# Interface chemistry of a minibinder against an InsO family transposase

The target is a bacterial transposase of the InsO family, or possibly one domain of it. Its site is largely helical, with aromatic and aliphatic side chains set among charged and polar ones.

Target sequence: MPRTIDSRHRLGIAPNLLKRNFQAMMPDTVWLTDISCIPTGEGWLYLSAVEDMAAMEIVGWSMSERLQVSLAVDAMRMALQNRRHPTGLMCHSDRDVQYAGGNYRRLLRAYKARRSMSGKGNCLDNAPMESFFGSLKTELVHRTRFRSRREAKATLFEYIAIFYNQQRHHSSIGNPTPEQARLDMSDAEAA

Starting minibinder, 63 residues: MYERITIEEAEKKIEKFIEYLEKNGLDATEFLKIYEEIKEDKDVELLRILLKGLFIFIKSVAQ

The binder meets this site with helix 2, helix 3 and the loop preceding helix 2. All structures and binding outcomes here come from evaluating computer-built interfaces, not from measurement.

## 1. Asp27Met+Asp41Val

The Asp27Met+Asp41Val mutant is predicted to bind more weakly than the running best, here the starting design. Binder Asp27, in the loop, forms a salt bridge with target Arg77, and Asp41, in helix 2, forms another with target Arg150. Hydrophobic replacements can supply neither, and the mutant cannot be placed reliably on the target.

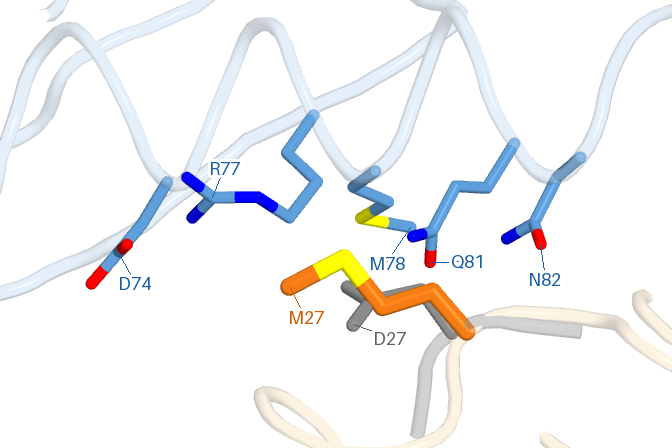
Asp27Met is shown with the old side chain in gray, the new in orange and target residues, including Arg77, Met78 and Gln81, in blue. Each close-up shows one of several predicted models, with close polar atoms joined by dashes; the description keeps to bonds found in a majority of the models.

## 2. Phe31Leu+Phe57Val

If the binder takes on Phe31Leu+Phe57Val, its engagement is expected to be severely impaired. Phe31 in helix 2 rests against target Met78 and Phe157, and Phe57 in helix 3 against target Trp61 and Met78. Smaller side chains may underfill this hydrophobic patch, but no dependable complex emerges to show which edit matters.

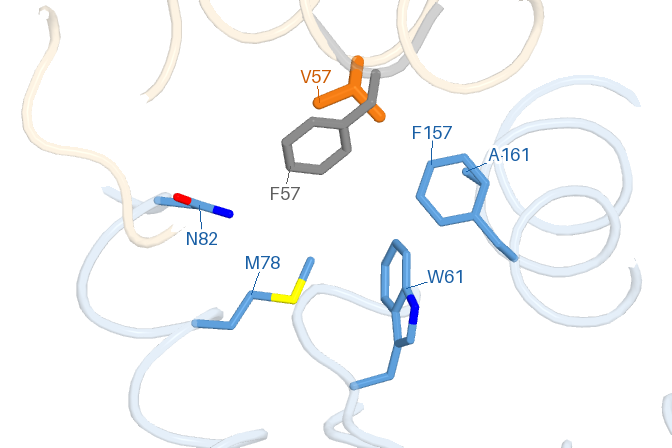
Phe57Val is shown with target Trp61, Met78 and Phe157.

## 3. Asp27Val+Ile34Val

With Asp27Val+Ile34Val, predicted binding deteriorates sharply relative to the running best. Besides its salt bridge, binder Asp27 touches target Met78 and Gln81 and makes a backbone hydrogen bond to Asn82, whereas Ile34 in helix 2 only grazes the target. A branched, nonpolar valine may suit the loop poorly, though the mutant's placement is uncertain.

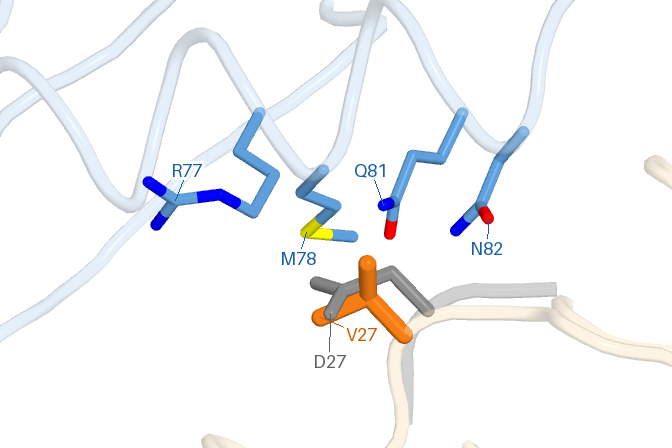
Asp27Val is shown with target Arg77, Met78, Gln81 and Asn82.

## 4. Phe31Tyr+Leu54Phe

The Phe31Tyr+Leu54Phe mutant and the running best are predicted to bind about equally. Binder Tyr31 keeps the ring contacts with target Met78 and Phe157 and adds Trp61. In helix 3, Leu54 skims target Phe157, while Phe54 finds no steady partner. Binder Glu30 also approaches target Asp74, a like charge that may offset any gain. Neither edit is kept.

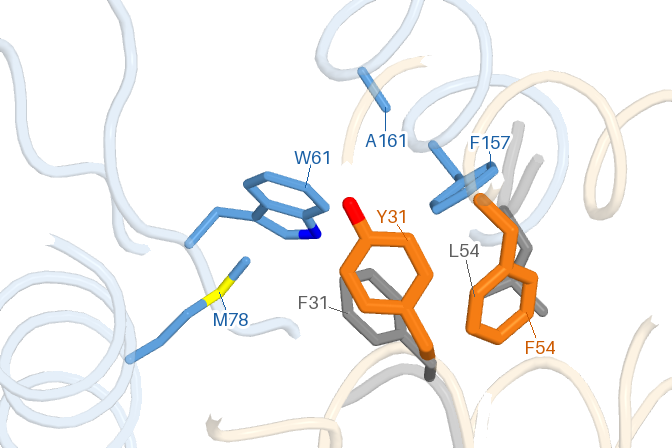
Phe31Tyr+Leu54Phe is shown with target Trp61, Met78 and Phe157.

## 5. Leu26Arg+Asp27Glu

Taking on Leu26Arg+Asp27Glu is expected to impair engagement greatly. Loop residue Leu26 lies against target Asn82, and arginine would bring positive charge to an arginine-rich region. Glu27 preserves the binder's negative charge but extends it, perhaps too far. Both explanations are tentative, since no reliable binding mode is found.

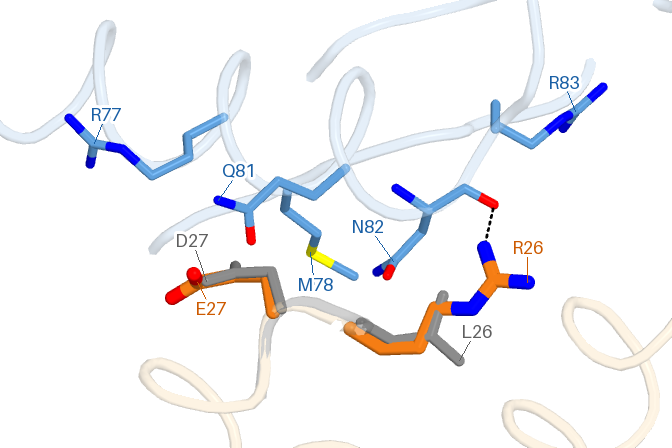
Leu26Arg+Asp27Glu is shown with target Arg77, Gln81, Asn82 and Arg83.

## 6. Leu26Pro+Gly53Leu

With Leu26Pro+Gly53Leu, computed binding deteriorates greatly, and the starting design remains the running best. Proline may distort the loop beside target Asn82. Gly53 in helix 3 brushes target Phe157 and Ile162, possibly leaving no room for leucine. The new contacts are too uncertain to test either idea.

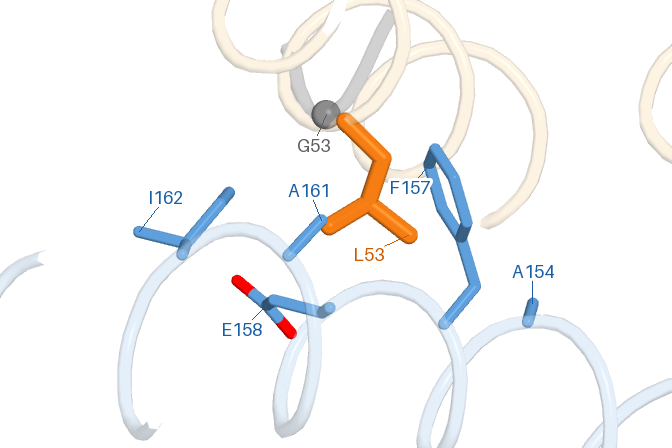
Gly53Leu is laid onto the earlier design's pose, beside target Phe157, Glu158 and Ile162.

## 7. Asp27Asn+Lys52Arg

The Asp27Asn+Lys52Arg mutant is predicted to bind more tightly than the running best. Binder Asn27 trades the salt bridge with target Arg77 for a hydrogen bond to Gln81, retaining aspartate's size and other contacts. In helix 3, where Lys52 leans on target Ile162, Arg52 instead forms a salt bridge with target Glu158.

Binder Phe31, Ile34 and Leu46 gain packing against target Trp61, Ala154 and Glu151, respectively, while binder Gly25 loses its backbone hydrogen bond to target Gln81. Either edit could account for the improvement, and both are carried forward.

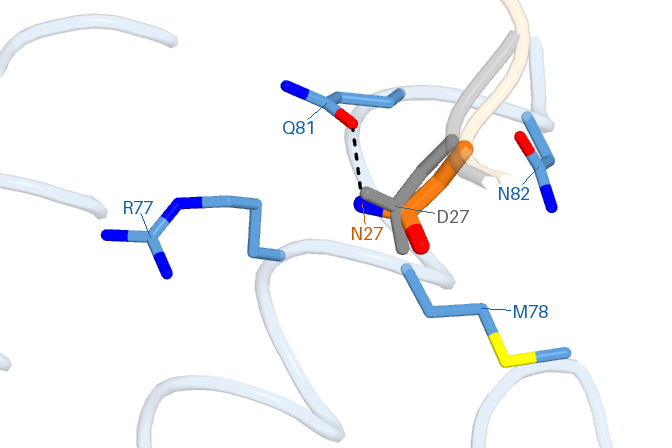
Asp27Asn is shown with target Arg77, Met78, Gln81 and Asn82.

## 8. Arg52Trp+Gln63Tyr

If the binder takes on Arg52Trp+Gln63Tyr, its predicted engagement is strongly impaired. Trp52 contacts target Ile162 but cannot pair with the charge of Glu158. At the binder's C terminus, Tyr63 largely gives up glutamine's contact with target Leu183. Binder Ile49, Phe57 and Ser60 also lose contacts, suggesting a disturbance along helix 3.

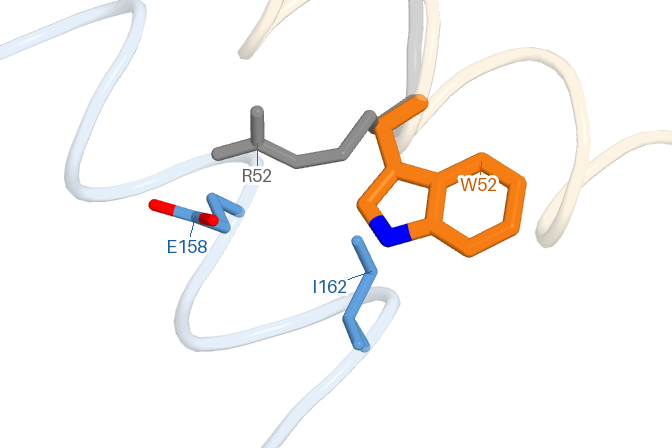
Arg52Trp is shown with target Glu158 and Ile162.

## 9. Glu37Asp+Phe57Leu

With Glu37Asp+Phe57Leu, modelled binding falls far below that of the running best. Glu37 in helix 2 lies along target Arg150 and forms a salt bridge with Lys153, while binder Phe57 meets target Trp61 and Phe157. These conservative edits may sacrifice reach and aromatic surface, although the mutant yields no trustworthy complex to inspect.

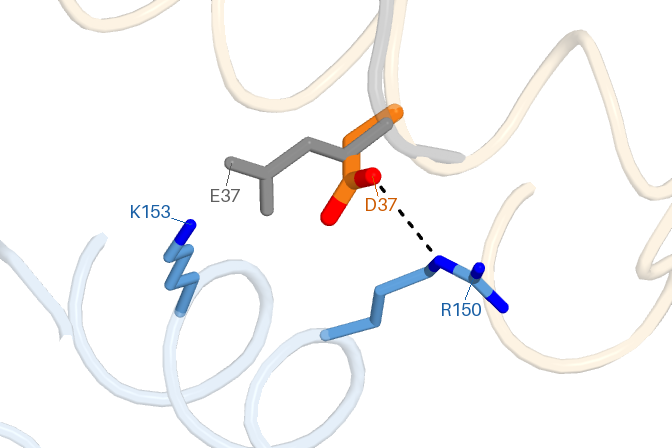
Glu37Asp is shown with target Arg150 and Lys153.

## 10. Leu26Tyr+Phe31Gln

The Leu26Tyr+Phe31Gln mutant is predicted to bind far more tightly than the running best. Binder Tyr26 keeps leucine's contact with target Asn82 and reaches Arg84, offering both packing surface and a hydrogen bond. Binder Asn24 gains a backbone hydrogen bond to the same arginine, and binder Glu30 settles against target Met63.

Gln31 retains contact with target Phe157 but loses Trp61. Better anchoring of the loop plausibly contributes, though the effects of the two edits cannot be separated. Both are carried forward.

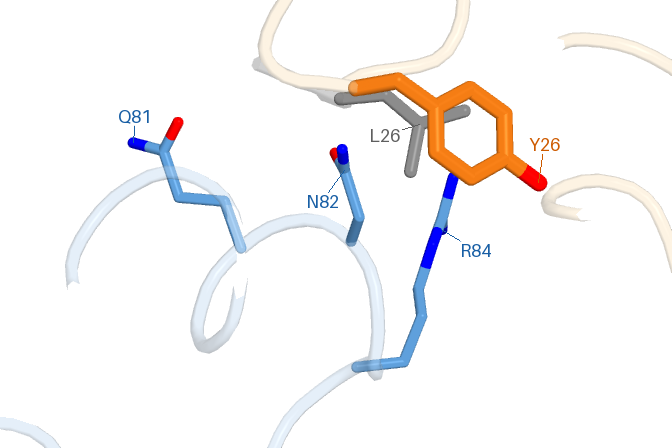
Leu26Tyr is shown with target Gln81, Asn82 and Arg84.

## 11. Ile38Leu+Ile56Thr

Taking on Ile38Leu+Ile56Thr is expected to impair engagement. Leu38 in helix 2 still meets target Arg150, and Thr56 in helix 3 still meets target Ile162 and Gln166, although binder Glu37 loses its packing against Arg150. Smaller and more polar, threonine may cover the target's isoleucine less effectively.

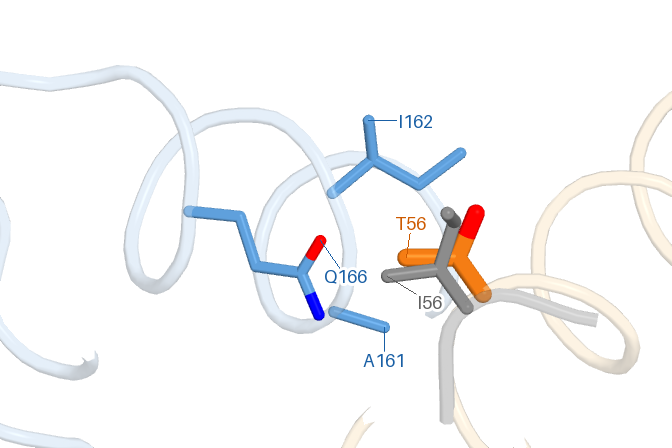
Ile56Thr is shown with target Ala161, Ile162 and Gln166.

## 12. Ile38Leu+Ile49Thr

With Ile38Leu+Ile49Thr, predicted binding is essentially unchanged, and the running best stands. Leu38 preserves the contact with target Arg150, and Thr49 in helix 3 preserves those with target Ala154 and Glu158. Since Ile38Leu appears tolerated here, Ile56Thr is the likelier cause of the preceding loss.

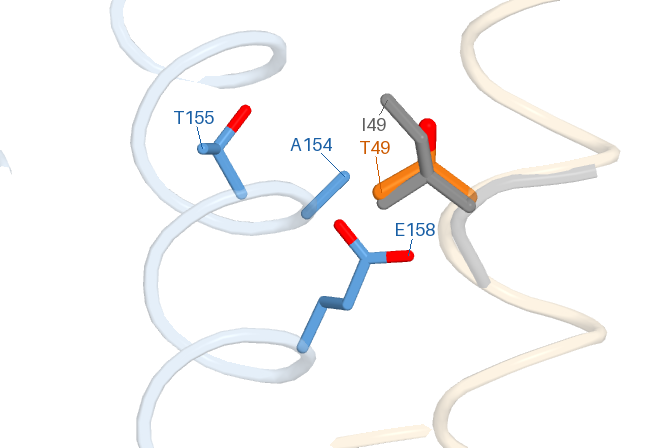
Ile49Thr is shown with target Ala154, Thr155 and Glu158.

## 13. Gly25Asp+Leu50Thr

The Gly25Asp+Leu50Thr mutant is predicted to bind much more weakly than the running best. Loop residue Asp25 gains a backbone hydrogen bond to target Arg84, but binder Tyr26 loses its own bond there. In helix 3, Thr50 scarcely reaches target Phe157, against which leucine rests. Either the altered loop or the reduced hydrophobic contact could outweigh new packing by binder Arg52 and Phe57.

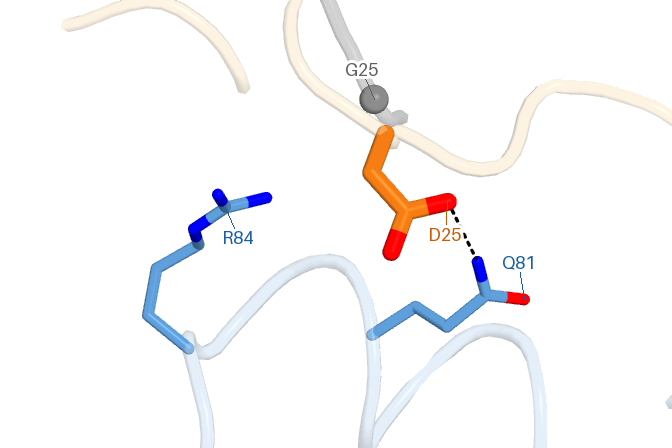
Gly25Asp is shown with target Gln81 and Arg84.

## 14. Asn24Tyr+Gln31Phe

If the binder takes on Asn24Tyr+Gln31Phe, its computed engagement is severely impaired. Tyr24 in helix 1 keeps the backbone hydrogen bond to target Arg84, and Phe31 adds target Trp61 and Met78 to its contact with Phe157. However, binder Tyr26 loses its hydrogen bond, and binder Glu30 its packing against target Met63 and Met78. Added hydrophobic contact may thus come at a cost to neighbouring residues.

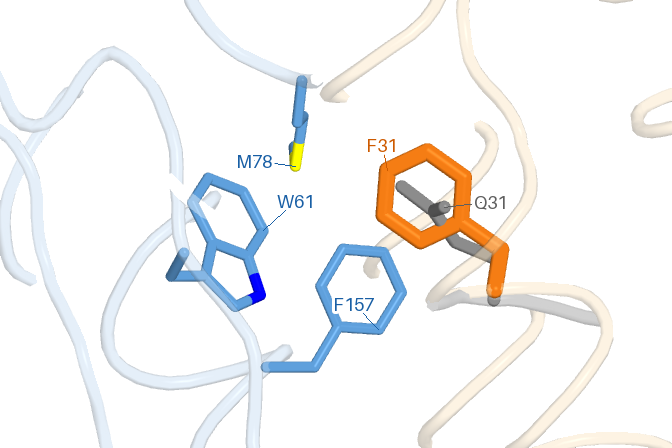
Gln31Phe is shown with target Trp61, Met78 and Phe157.

## 15. Tyr26Val+Asp41Tyr

With Tyr26Val+Asp41Tyr, predicted binding deteriorates relative to the running best. Val26 only skims target Asn82, and the hydrogen bonds from binder positions 24 and 26 to target Arg84 disappear. Tyr41 still lies against target Arg150 but lacks aspartate's salt bridge. The loss probably reflects weaker polar pairing with one or both arginines.

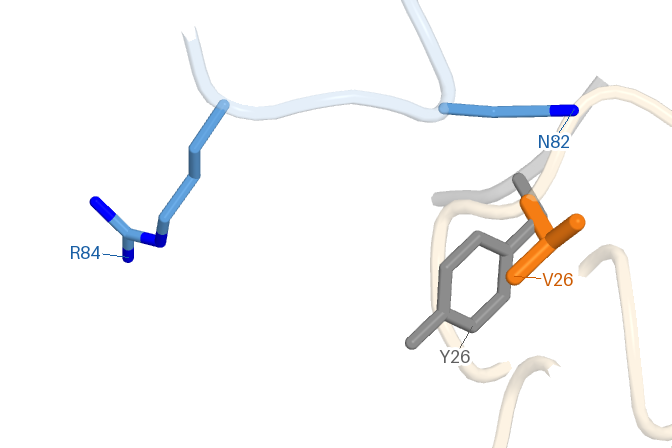
Tyr26Val is shown with target Asn82 and Arg84.

## 16. Ile38Asp+Ile56Asp

The Ile38Asp+Ile56Asp mutant is predicted to bind far more weakly than the running best. Binder Ile38 contacts target Arg150, and Ile56 contacts target Ile162 and Gln166. Although aspartate might pair with the arginine, burying a charge against Ile162 is probably costly. The mutant's position on the target remains unresolved.

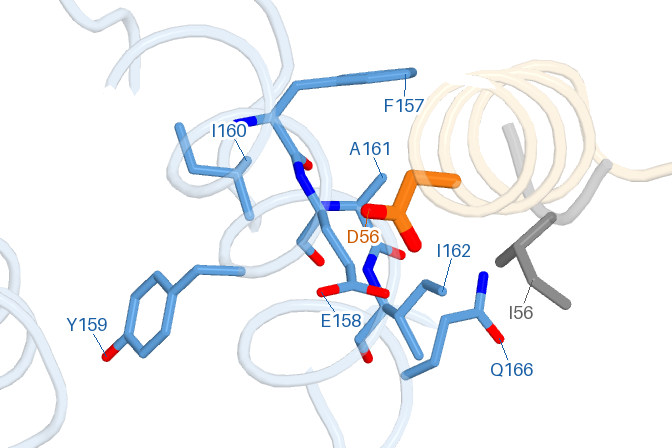
Ile56Asp is laid onto the earlier design's pose, beside target Glu158, Ile162 and Gln166.

## The resulting design and the target's preferences

The best design overall is mutant 10, carrying Leu26Tyr+Asp27Asn+Phe31Gln+Lys52Arg. Its interface is modelled with confidence, and its predicted binding is far stronger than that of the starting design.

Final sequence: MYERITIEEAEKKIEKFIEYLEKNGYNATEQLKIYEEIKEDKDVELLRILLRGLFIFIKSVAQ

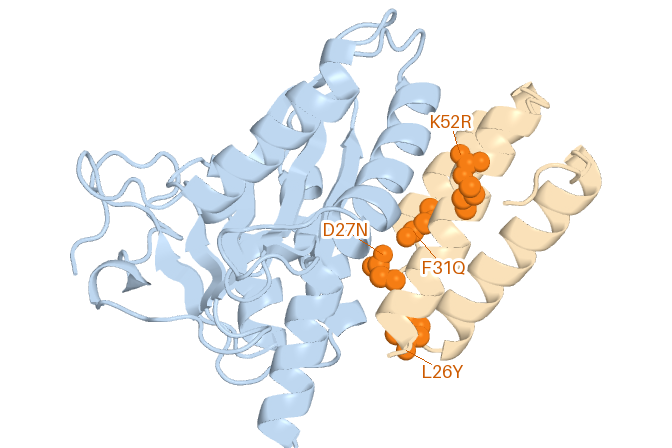
The final complex is shown with the target in pale blue, the binder in pale orange and the side chains that differ from the start as orange spheres.

Because every mutant combines two edits, preferences at single positions remain inferences. In the binder's loop, the predictions favor Tyr26, an aromatic hydrogen-bond partner for target Arg84, and a short polar Asn27 beside target Gln81. Along helix 2, they favor Gln31 in company with Tyr26, and retain Glu30 against target Ser62 and Met63, with acidic Glu37 and Asp41 facing target Lys153 and Arg150. Along helix 3, they favor basic Arg52 opposite target Glu158, hydrophobic Leu50 and Ile56 against target Phe157 and Ile162, and aromatic Phe57 against target Trp61 and Phe157.

Leucine at binder position 38 and threonine at 49 appear tolerated. The predictions disfavor designs with nonpolar or longer side chains at 27, bulk at 53, smaller aliphatic residues at 57 or polar ones at 50 and 56, as well as those that give up the salt bridges to target Arg150 or Glu158.